User: How does a small helical binder cover a site where aromatic and aliphatic side chains, many on strands, lie among charged ones? The target is PdeM, a ligase-associated DNA damage response endonuclease from an unclassified Bartonella.

Target sequence, possibly one domain of the protein: MRTAFKIGFCGQDLILDASGAIYWPSEKLLIIADLHFEKGNAFARQGHLIPPLDTKITIEKLTKLFAHYQPEAILSLGDSFHDTRIFNFIAPDIRQYLTSLSQQFHWIWISGNHDPFLPDNLNGEIVTKKKIQTLTFCHEPQKNGEKGQVSGHLHPAKRIKRYGASIRGFCFATDFSRLILPALGAYAGGLDLEHRAFNGLFDVKKLVAFLLHQGEIFPIKPQ

Starting minibinder: MSKREKLLEEIDEMLEYVSETPSTKGFKAFTRLFSLEEVVKKLDNDEVFDSFYEYFKEIVEEVE

Here is the predicted structure of the unmutated complex.
Amino acid sequence: MRTAFKIGFCGQDLILDASGAIYWPSEKLLIIADLHFEKGNAFARQGHLIPPLDTKITIEKLTKLFAHYQPEAILSLGDSFHDTRIFNFIAPDIRQYLTSLSQQFHWIWISGNHDPFLPDNLNGEIVTKKKIQTLTFCHEPQKNGEKGQVSGHLHPAKRIKRYGASIRGFCFATDFSRLILPALGAYAGGLDLEHRAFNGLFDVKKLVAFLLHQGEIFPIKPQ
Amino acid sequence: MSKREKLLEEIDEMLEYVSETPSTKGFKAFTRLFSLEEVVKKLDNDEVFDSFYEYFKEIVEEVE
């Protein structure tokens, strides 16, 4: 049963994990897309019951990833701190967990904000863009970006139909010049790869989706 | 024969094999092999075929 898929991407060997993370062995770097802690807080502030699954599932996925890959550093592609006042409304156990991770691992926080800053209790590097070797990490996909762009934000998903069954899942999307990660969080909402938000981002002839389904990852041709 | 052509031929042979012996493992392998075939046929990029060949071999090992 395949829980990870190794690919070459712009001169680098990457491991696409069935959880939705990427591990980059030569850099000992775990790469994750948007963390949706802010959405859980916004939901709670509106007086709704917090859906414990979006936070708990994310924490469970991260815990398994750390145990399995034992990275030295973590890069998150989300705009997690656009409004740092929200950090004080995140559940205390999650704040403690993030604080612990920021002290235990070198953490690189990617922000879409022009002037990003970290909340007081978090350590790490916060930037709008990070280049490591041949790869450039940014929050949103950039049209006309250089080769080697890695981003999140759009949360790609795809539905396929096979012999009377319908399989829908989040997916990695790549034309091997650009790579977009799926959401790691439980409640992220996904955009089908046919959605207009993806127009002009990929060379369609080279586009592959790596579909996540029932703890497995496998390649599909989305068109 | 290219890497692409060889892999496609091996996928077709395995698709035929699993279709003749219906099972839960065979059905799972069939759907994965069919999706892999579509990727290998349509993808204009030879750089990743080693990864797809390794994935193919893993599917074969699961049904044997």

Reply: It has to bury nonpolar surface while leaving charged groups either paired or in water. This binder approaches with helix 2, helix 3 and the loop between them. All structures and binding effects here are computed, and would take experiments to confirm. Each mutant is made from and compared with the template, meaning the best design so far.

User: Does the V39D, E62I mutant show enhanced affinity over the starting design?

Reply: No, predicted affinity is greatly diminished. In the template, Val39 on helix 2 rests against the target's Pro219, Ile220 and Lys221, while Glu62 on helix 3 hydrogen-bonds to the backbone of target Met1. The mutant cannot be placed reliably on the target. Burying a charge at position 39 is a plausible cause, though the two mutations are not separated.

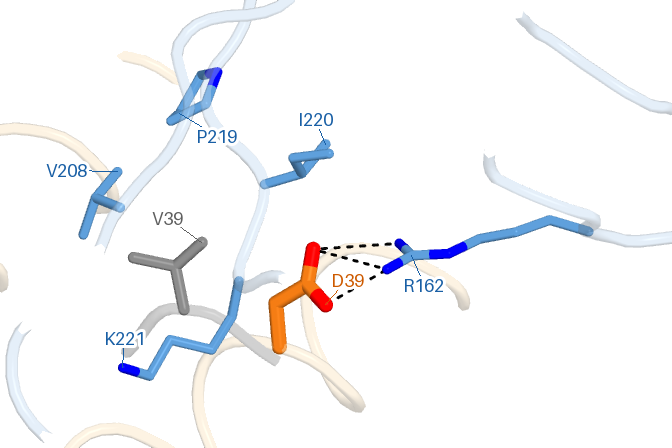
V39D beside target Val208, Pro219, Ile220 and Lys221, with the old side chain gray, the new one orange and target residues blue. Each close-up shows one of several predicted models, with close polar atoms joined by dashes; the text goes by what most predictions agree on, which may be fewer bonds.

User: Would ordering I59V give me a better binder than I have now?

Reply: No, an equivalent binder is predicted, so the template stays. Neither isoleucine nor valine at this helix 3 position keeps in touch with the target. The binder's Arg32 and Ser35 gain contact with target Phe218, without evident benefit.

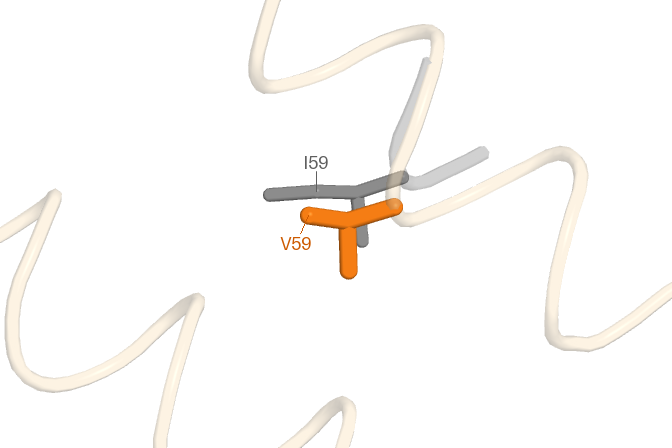
I59V, with no target residue near enough to draw.

User: What's the binding verdict on E62D?

Reply: Indifferent: no real change is predicted. The shorter aspartate gives up the hydrogen bond to the backbone of target Met1 and only grazes that residue, which suggests the bond contributes little.

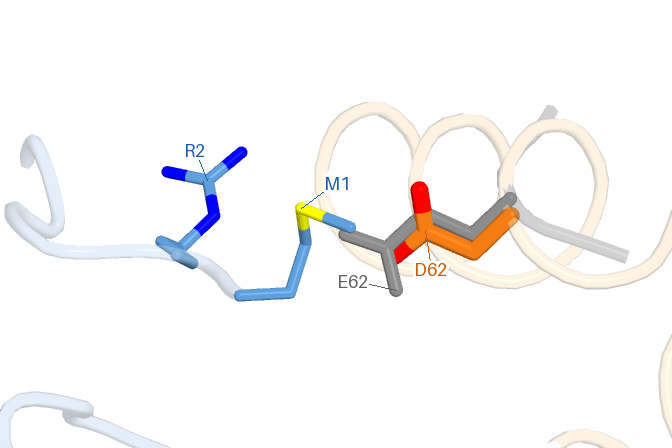
E62D with target Met1 and Arg2.

User: Does F52V undermine what the template already does well?

Reply: Yes, it severely undermines predicted binding. Phe52 on binder helix 3 sits against the target's Phe5, Phe210 and Pro219, and with valine no dependable bound arrangement emerges. A small branched side chain probably cannot reach across this nonpolar patch as the ring does.

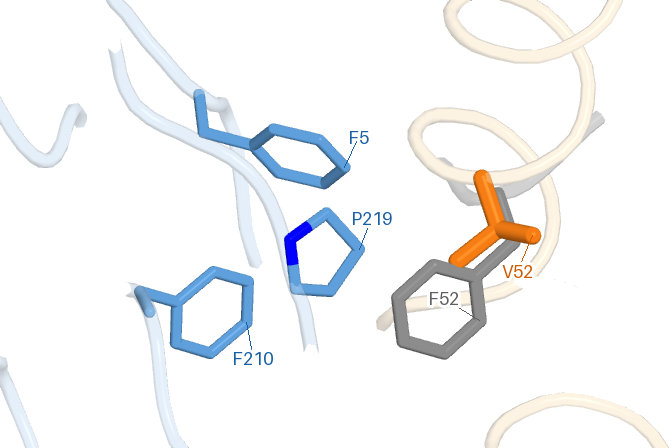
F52V with target Phe5, Phe210 and Pro219.

User: Does the F34E mutant show enhanced affinity over the template?

Reply: Yes, predicted affinity is greatly enhanced. Phe34 on binder helix 2 simply leans on target Arg162. Glutamate forms a salt bridge with that arginine, and also hydrogen-bonds to and lies against target Tyr163. A carboxylate seems to suit a spot offering both a positive charge and a hydrogen-bond donor. F34E joins the template.

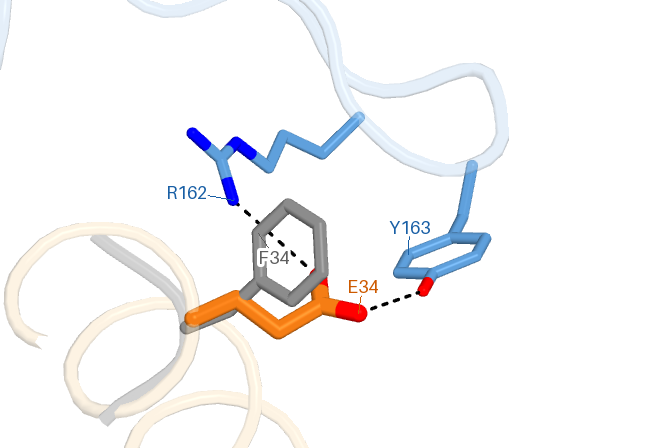
F34E with target Arg162 and Tyr163.

User: Would ordering E34D with Y55F give me a better binder?

Reply: No, a worse binder is predicted. Binder Asp34 keeps the salt bridge to target Arg162 but loses hold of Tyr163, perhaps for lack of reach. On helix 3, Phe55 covers the same target residues as the tyrosine: Arg2, Phe5, Phe218 and Pro219. Binder Ser51 loses its hydrogen bond to the backbone of target Lys6, while binder Ser35 gains one to that of Pro219. Either mutation could be responsible for the decline.

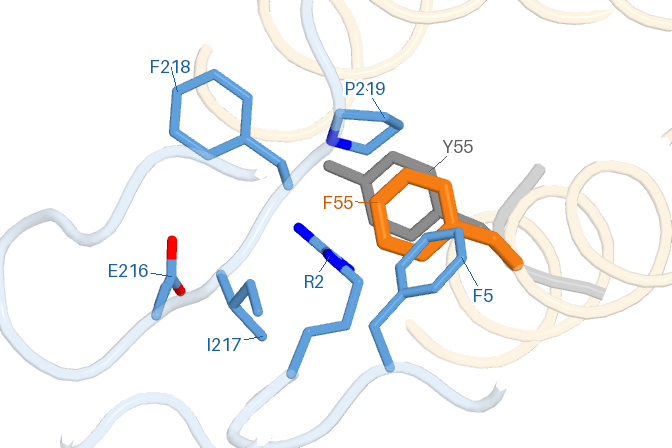
Y55F with target Arg2, Phe5, Phe218 and Pro219.

User: What's the binding verdict on F27W?

Reply: Indifferent: computed binding is about the same. Either ring at this helix 2 position meets target Tyr163, so the larger one finds no new partner. Binder Glu38 loses its salt bridge to target Arg162, and binder Leu43 its contact with target Phe176, at no clear net cost. Phe27 stays.

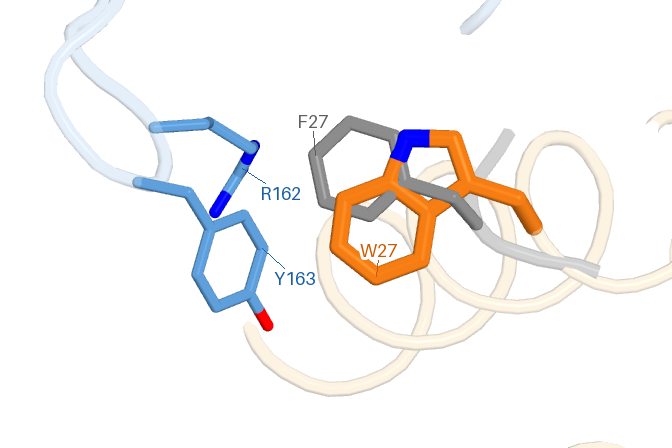
F27W with target Arg162 and Tyr163.

User: Does D44A with F52L undermine what the template does well?

Reply: Yes, it undermines modelled binding. In the binder's loop, Ala44 preserves the aspartate's packing and backbone-to-backbone hydrogen bond with target Lys205. Leu52, however, keeps only target Pro219, losing Phe5 and Phe210, and binder Leu43 parts from target Phe176. The missing aromatic contacts look the likelier cause, although neither mutation is tested alone.

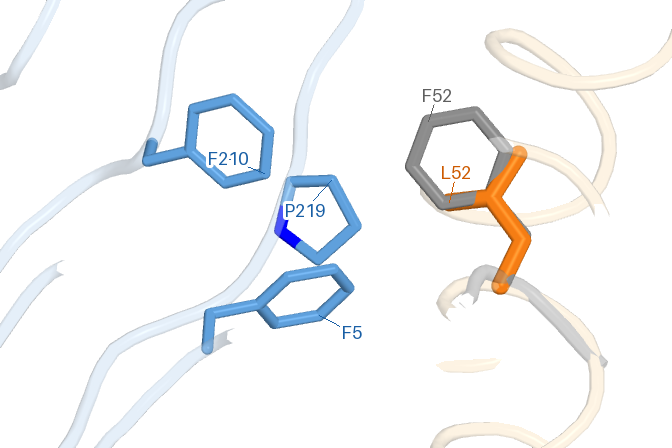
F52L with target Phe5, Phe210 and Pro219.

User: Does the F27V, D44E mutant show enhanced affinity?

Reply: No, expected affinity is diminished. Binder Val27 lacks the ring's steady contact with target Tyr163. Binder Glu44 still touches target Lys205, but without the backbone hydrogen bond, and Leu43 again leaves target Phe176. With losses on both the helix and the loop, the cost cannot be assigned to one mutation.

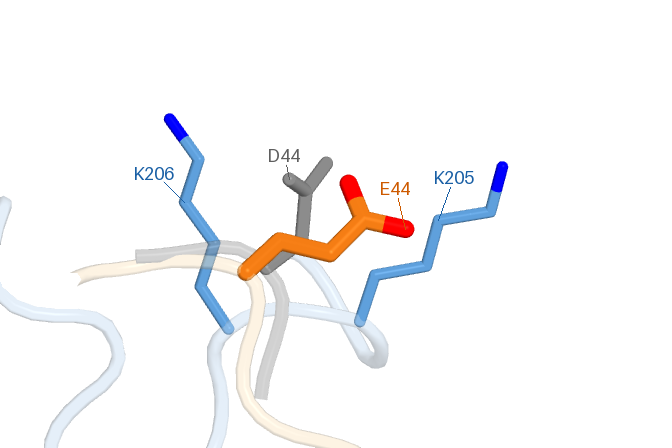
D44E with target Lys205 and Lys206.

User: Would ordering E38M give me a better binder than I have now?

Reply: No, the prediction is a worse binder. Glu38 on binder helix 2 pairs with target Arg162 and lies against Lys221. Uncharged methionine cannot form the salt bridge and only brushes the lysine. An acid probably suits these basic neighbors, though F27W loses the same bridge without a clear penalty, so that bond may not be the whole explanation.

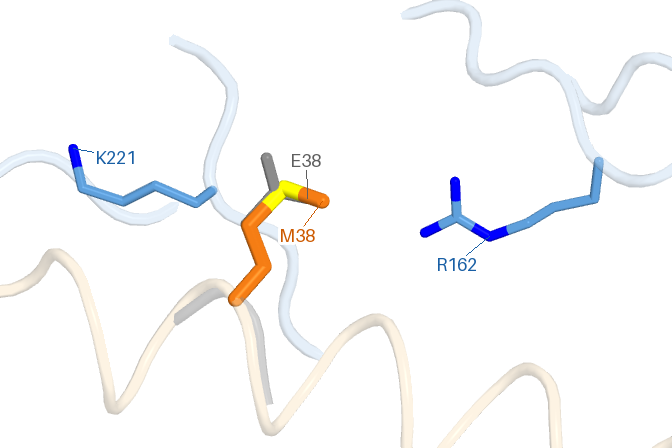
E38M with target Arg162 and Lys221.

User: What's the binding verdict on K28Y with F52L?

Reply: Unfavorable: much weaker binding is predicted, with no trustworthy docking arrangement. Lys28 on binder helix 2 forms a salt bridge with target Glu216, which tyrosine cannot do, and F52L removes the ring facing target Phe5, Phe210 and Pro219. Weakening a charge pair and a nonpolar patch together may be more than the interface tolerates.

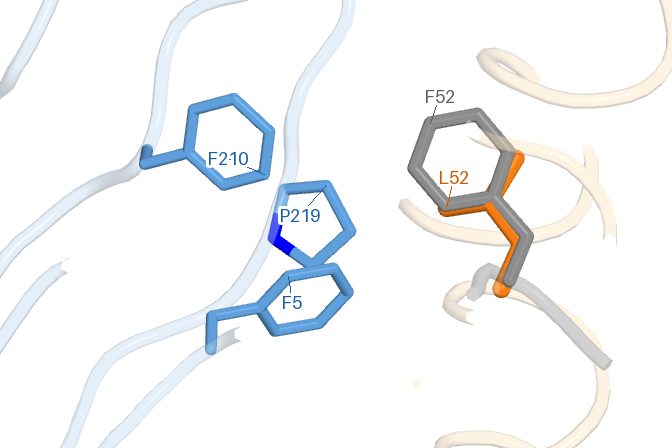
F52L beside target Phe5, Phe210 and Pro219.

User: Does D44Q with Y55V undermine the template's strengths?

Reply: Yes, it sharply undermines predicted binding, and the binder's placement becomes uncertain. In the template, Asp44 holds target Lys205 through the backbone, while Tyr55 spans target Arg2, Phe5, Phe218 and Pro219. Valine is probably too small to cover that surface, but the loop mutation may contribute too.

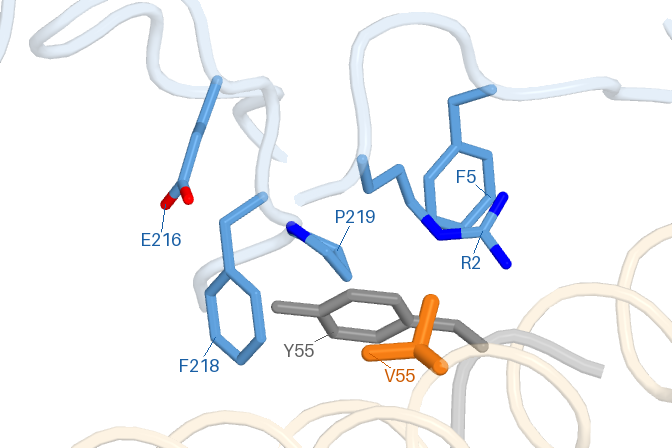
Y55V with target Arg2, Phe5, Phe218 and Pro219.

User: Does the E58S mutant show enhanced affinity over the template?

Reply: Yes, computed affinity is enhanced. On binder helix 3, the salt bridge from Glu58 to target Arg2 becomes a hydrogen bond from serine, with packing retained. Binder Lys28 also gains contact with target Met1, and binder Phe52 with target Val208. The smaller side chain may let the helices settle more snugly, and an exposed salt bridge is often worth little because water competes for both charges. E58S is carried forward.

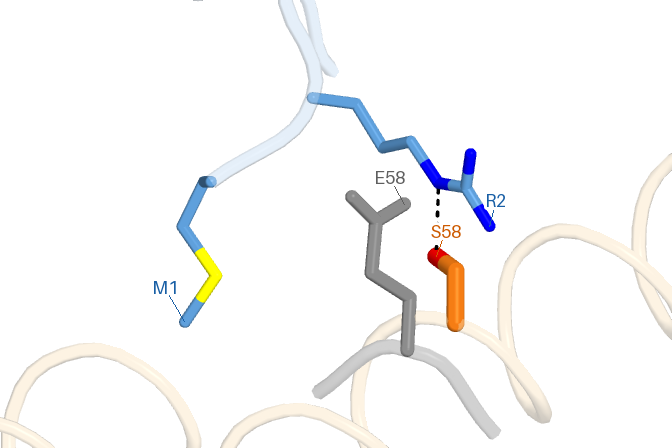
E58S with target Met1 and Arg2.

User: Would ordering R32L give me a better binder?

Reply: No, a far worse binder is predicted. Arg32 on binder helix 2 forms a salt bridge with target Glu216 and lies on Phe218, and leucine keeps only the latter contact. The new packing seen with E58S disappears, as does a hydrogen bond from binder Ser35 to target Arg162. Ser35 bonds instead to the backbone of target Pro219, and binder Glu62 pairs with target Arg2, but these apparently cannot make up for the losses.

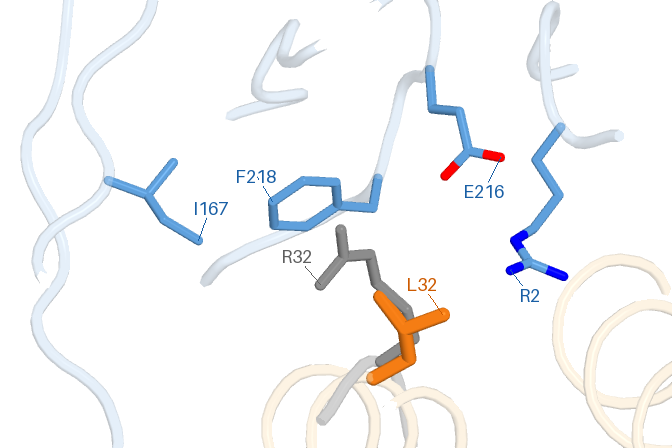
R32L with target Arg2, Ile167, Glu216 and Phe218.

User: What's the binding verdict on K42A with V48N?

Reply: Favorable: stronger binding is predicted. On binder helix 2, Ala42 still touches target Lys221, without putting a second positive charge beside it. In the loop, Asn48 trades valine's contact with target Phe176 for packing on target Gly8 and a hydrogen bond to its backbone. Binder Thr31 and Ser35 gain packing on target Arg162 and Ile220 respectively, while Asp44 releases target Lys205 and Lys28 leaves target Met1. Reduced repulsion, the new hydrogen bond or both could explain the gain. Both mutations join the template.

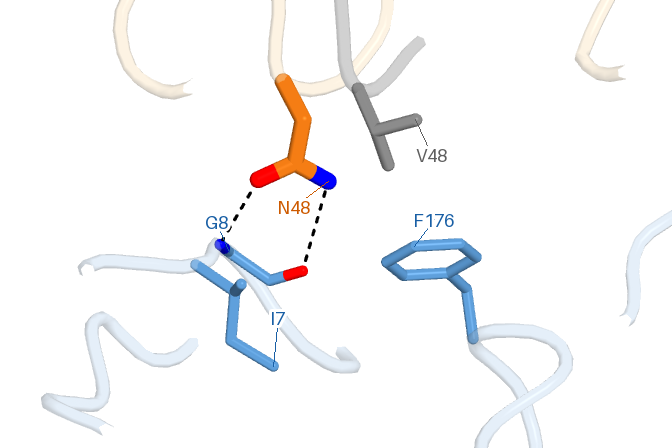
V48N with target Ile7, Gly8 and Phe176.

User: Does E62F undermine what this template does well?

Reply: No, it keeps pace in predicted binding. Binder Glu62 hydrogen-bonds to the backbone of target Met1 but sits near the like charge of target Glu216. Phenylalanine drops both interactions and rests on Met1. Binder Lys28 and Arg32 also reach Met1, and Phe52 regains target Phe210. The changes may offset one another, and Glu62 stays.

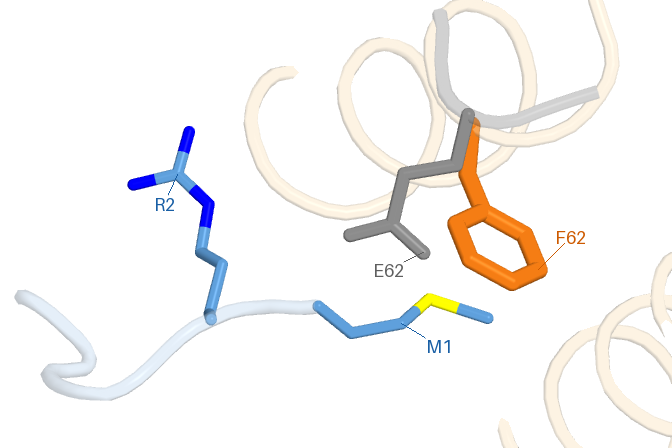
E62F with target Met1 and Arg2.

User: Does R32L show enhanced affinity on the template that now carries K42A and V48N?

Reply: No, predicted affinity is diminished. Leucine again keeps target Phe218 and forfeits the salt bridge to Glu216. Binder Phe27 and Thr31 lose target Tyr163, and Glu34 loses its bridge to target Arg162. Target Arg2 gains a partner in binder Glu62 but also a like-charged neighbor in binder Lys28. A loss on both templates suggests that Arg32 helps hold helix 2 in position.

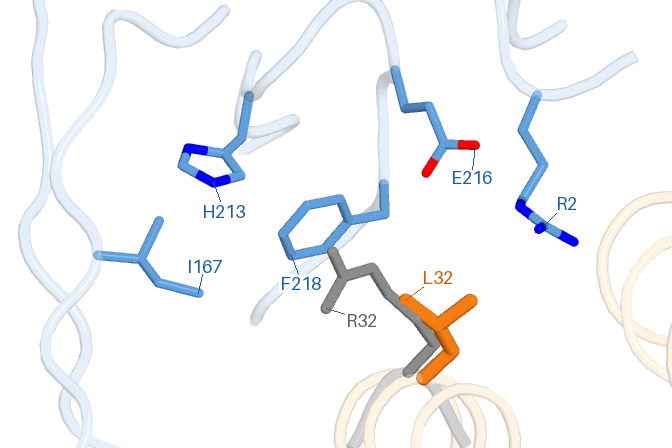
R32L with target Arg2, Ile167, His213, Glu216 and Phe218.

User: Which design comes out best overall?

Reply: The one carrying F34E, K42A, V48N and E58S. It is predicted to bind far better than the start, and its interface is modelled with confidence.

Final sequence: MSKREKLLEEIDEMLEYVSETPSTKGFKAFTRLESLEEVVKALDNDENFDSFYEYFKSIVEEVE

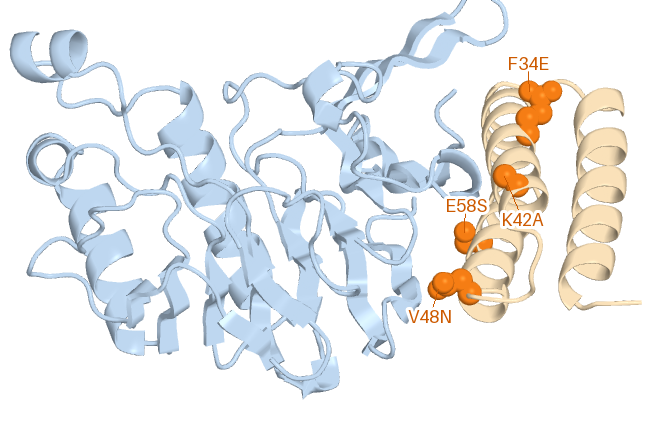
The whole final complex, with the target pale blue, the binder pale orange and side chains that differ from the start as orange spheres.

User: So what does this target want from a binder?

Reply: The predictions favor a nonpolar center with matched charges around it. In the center, they favor aromatic rings at binder positions 52 and 55, over target Phe5 and Pro219, with the firmest evidence for Phe52. Binder Val39 and Leu43 extend that packing around target Val208, while Phe27 and Phe30 meet target Tyr163.

Along helix 2, they favor glutamates at 34 and 38 facing target Arg162, with Glu34 also reaching Tyr163, and arginine at 32 facing target Glu216, which binder Lys28 shares. They prefer serine to glutamate at 58, although it is not among the final design's steady contacts. Ala42 and Asn48 are favored as a pair, while positions 59 and 62 tolerate the single mutations tried.

The predictions argue against shrinking Phe52 or replacing Arg32 or Glu38 with a nonpolar residue. On the weaker evidence of paired mutations, they also discourage a charge at 39, a shorter acid at 34, tyrosine at 28 and valine in place of the rings at 27 and 55.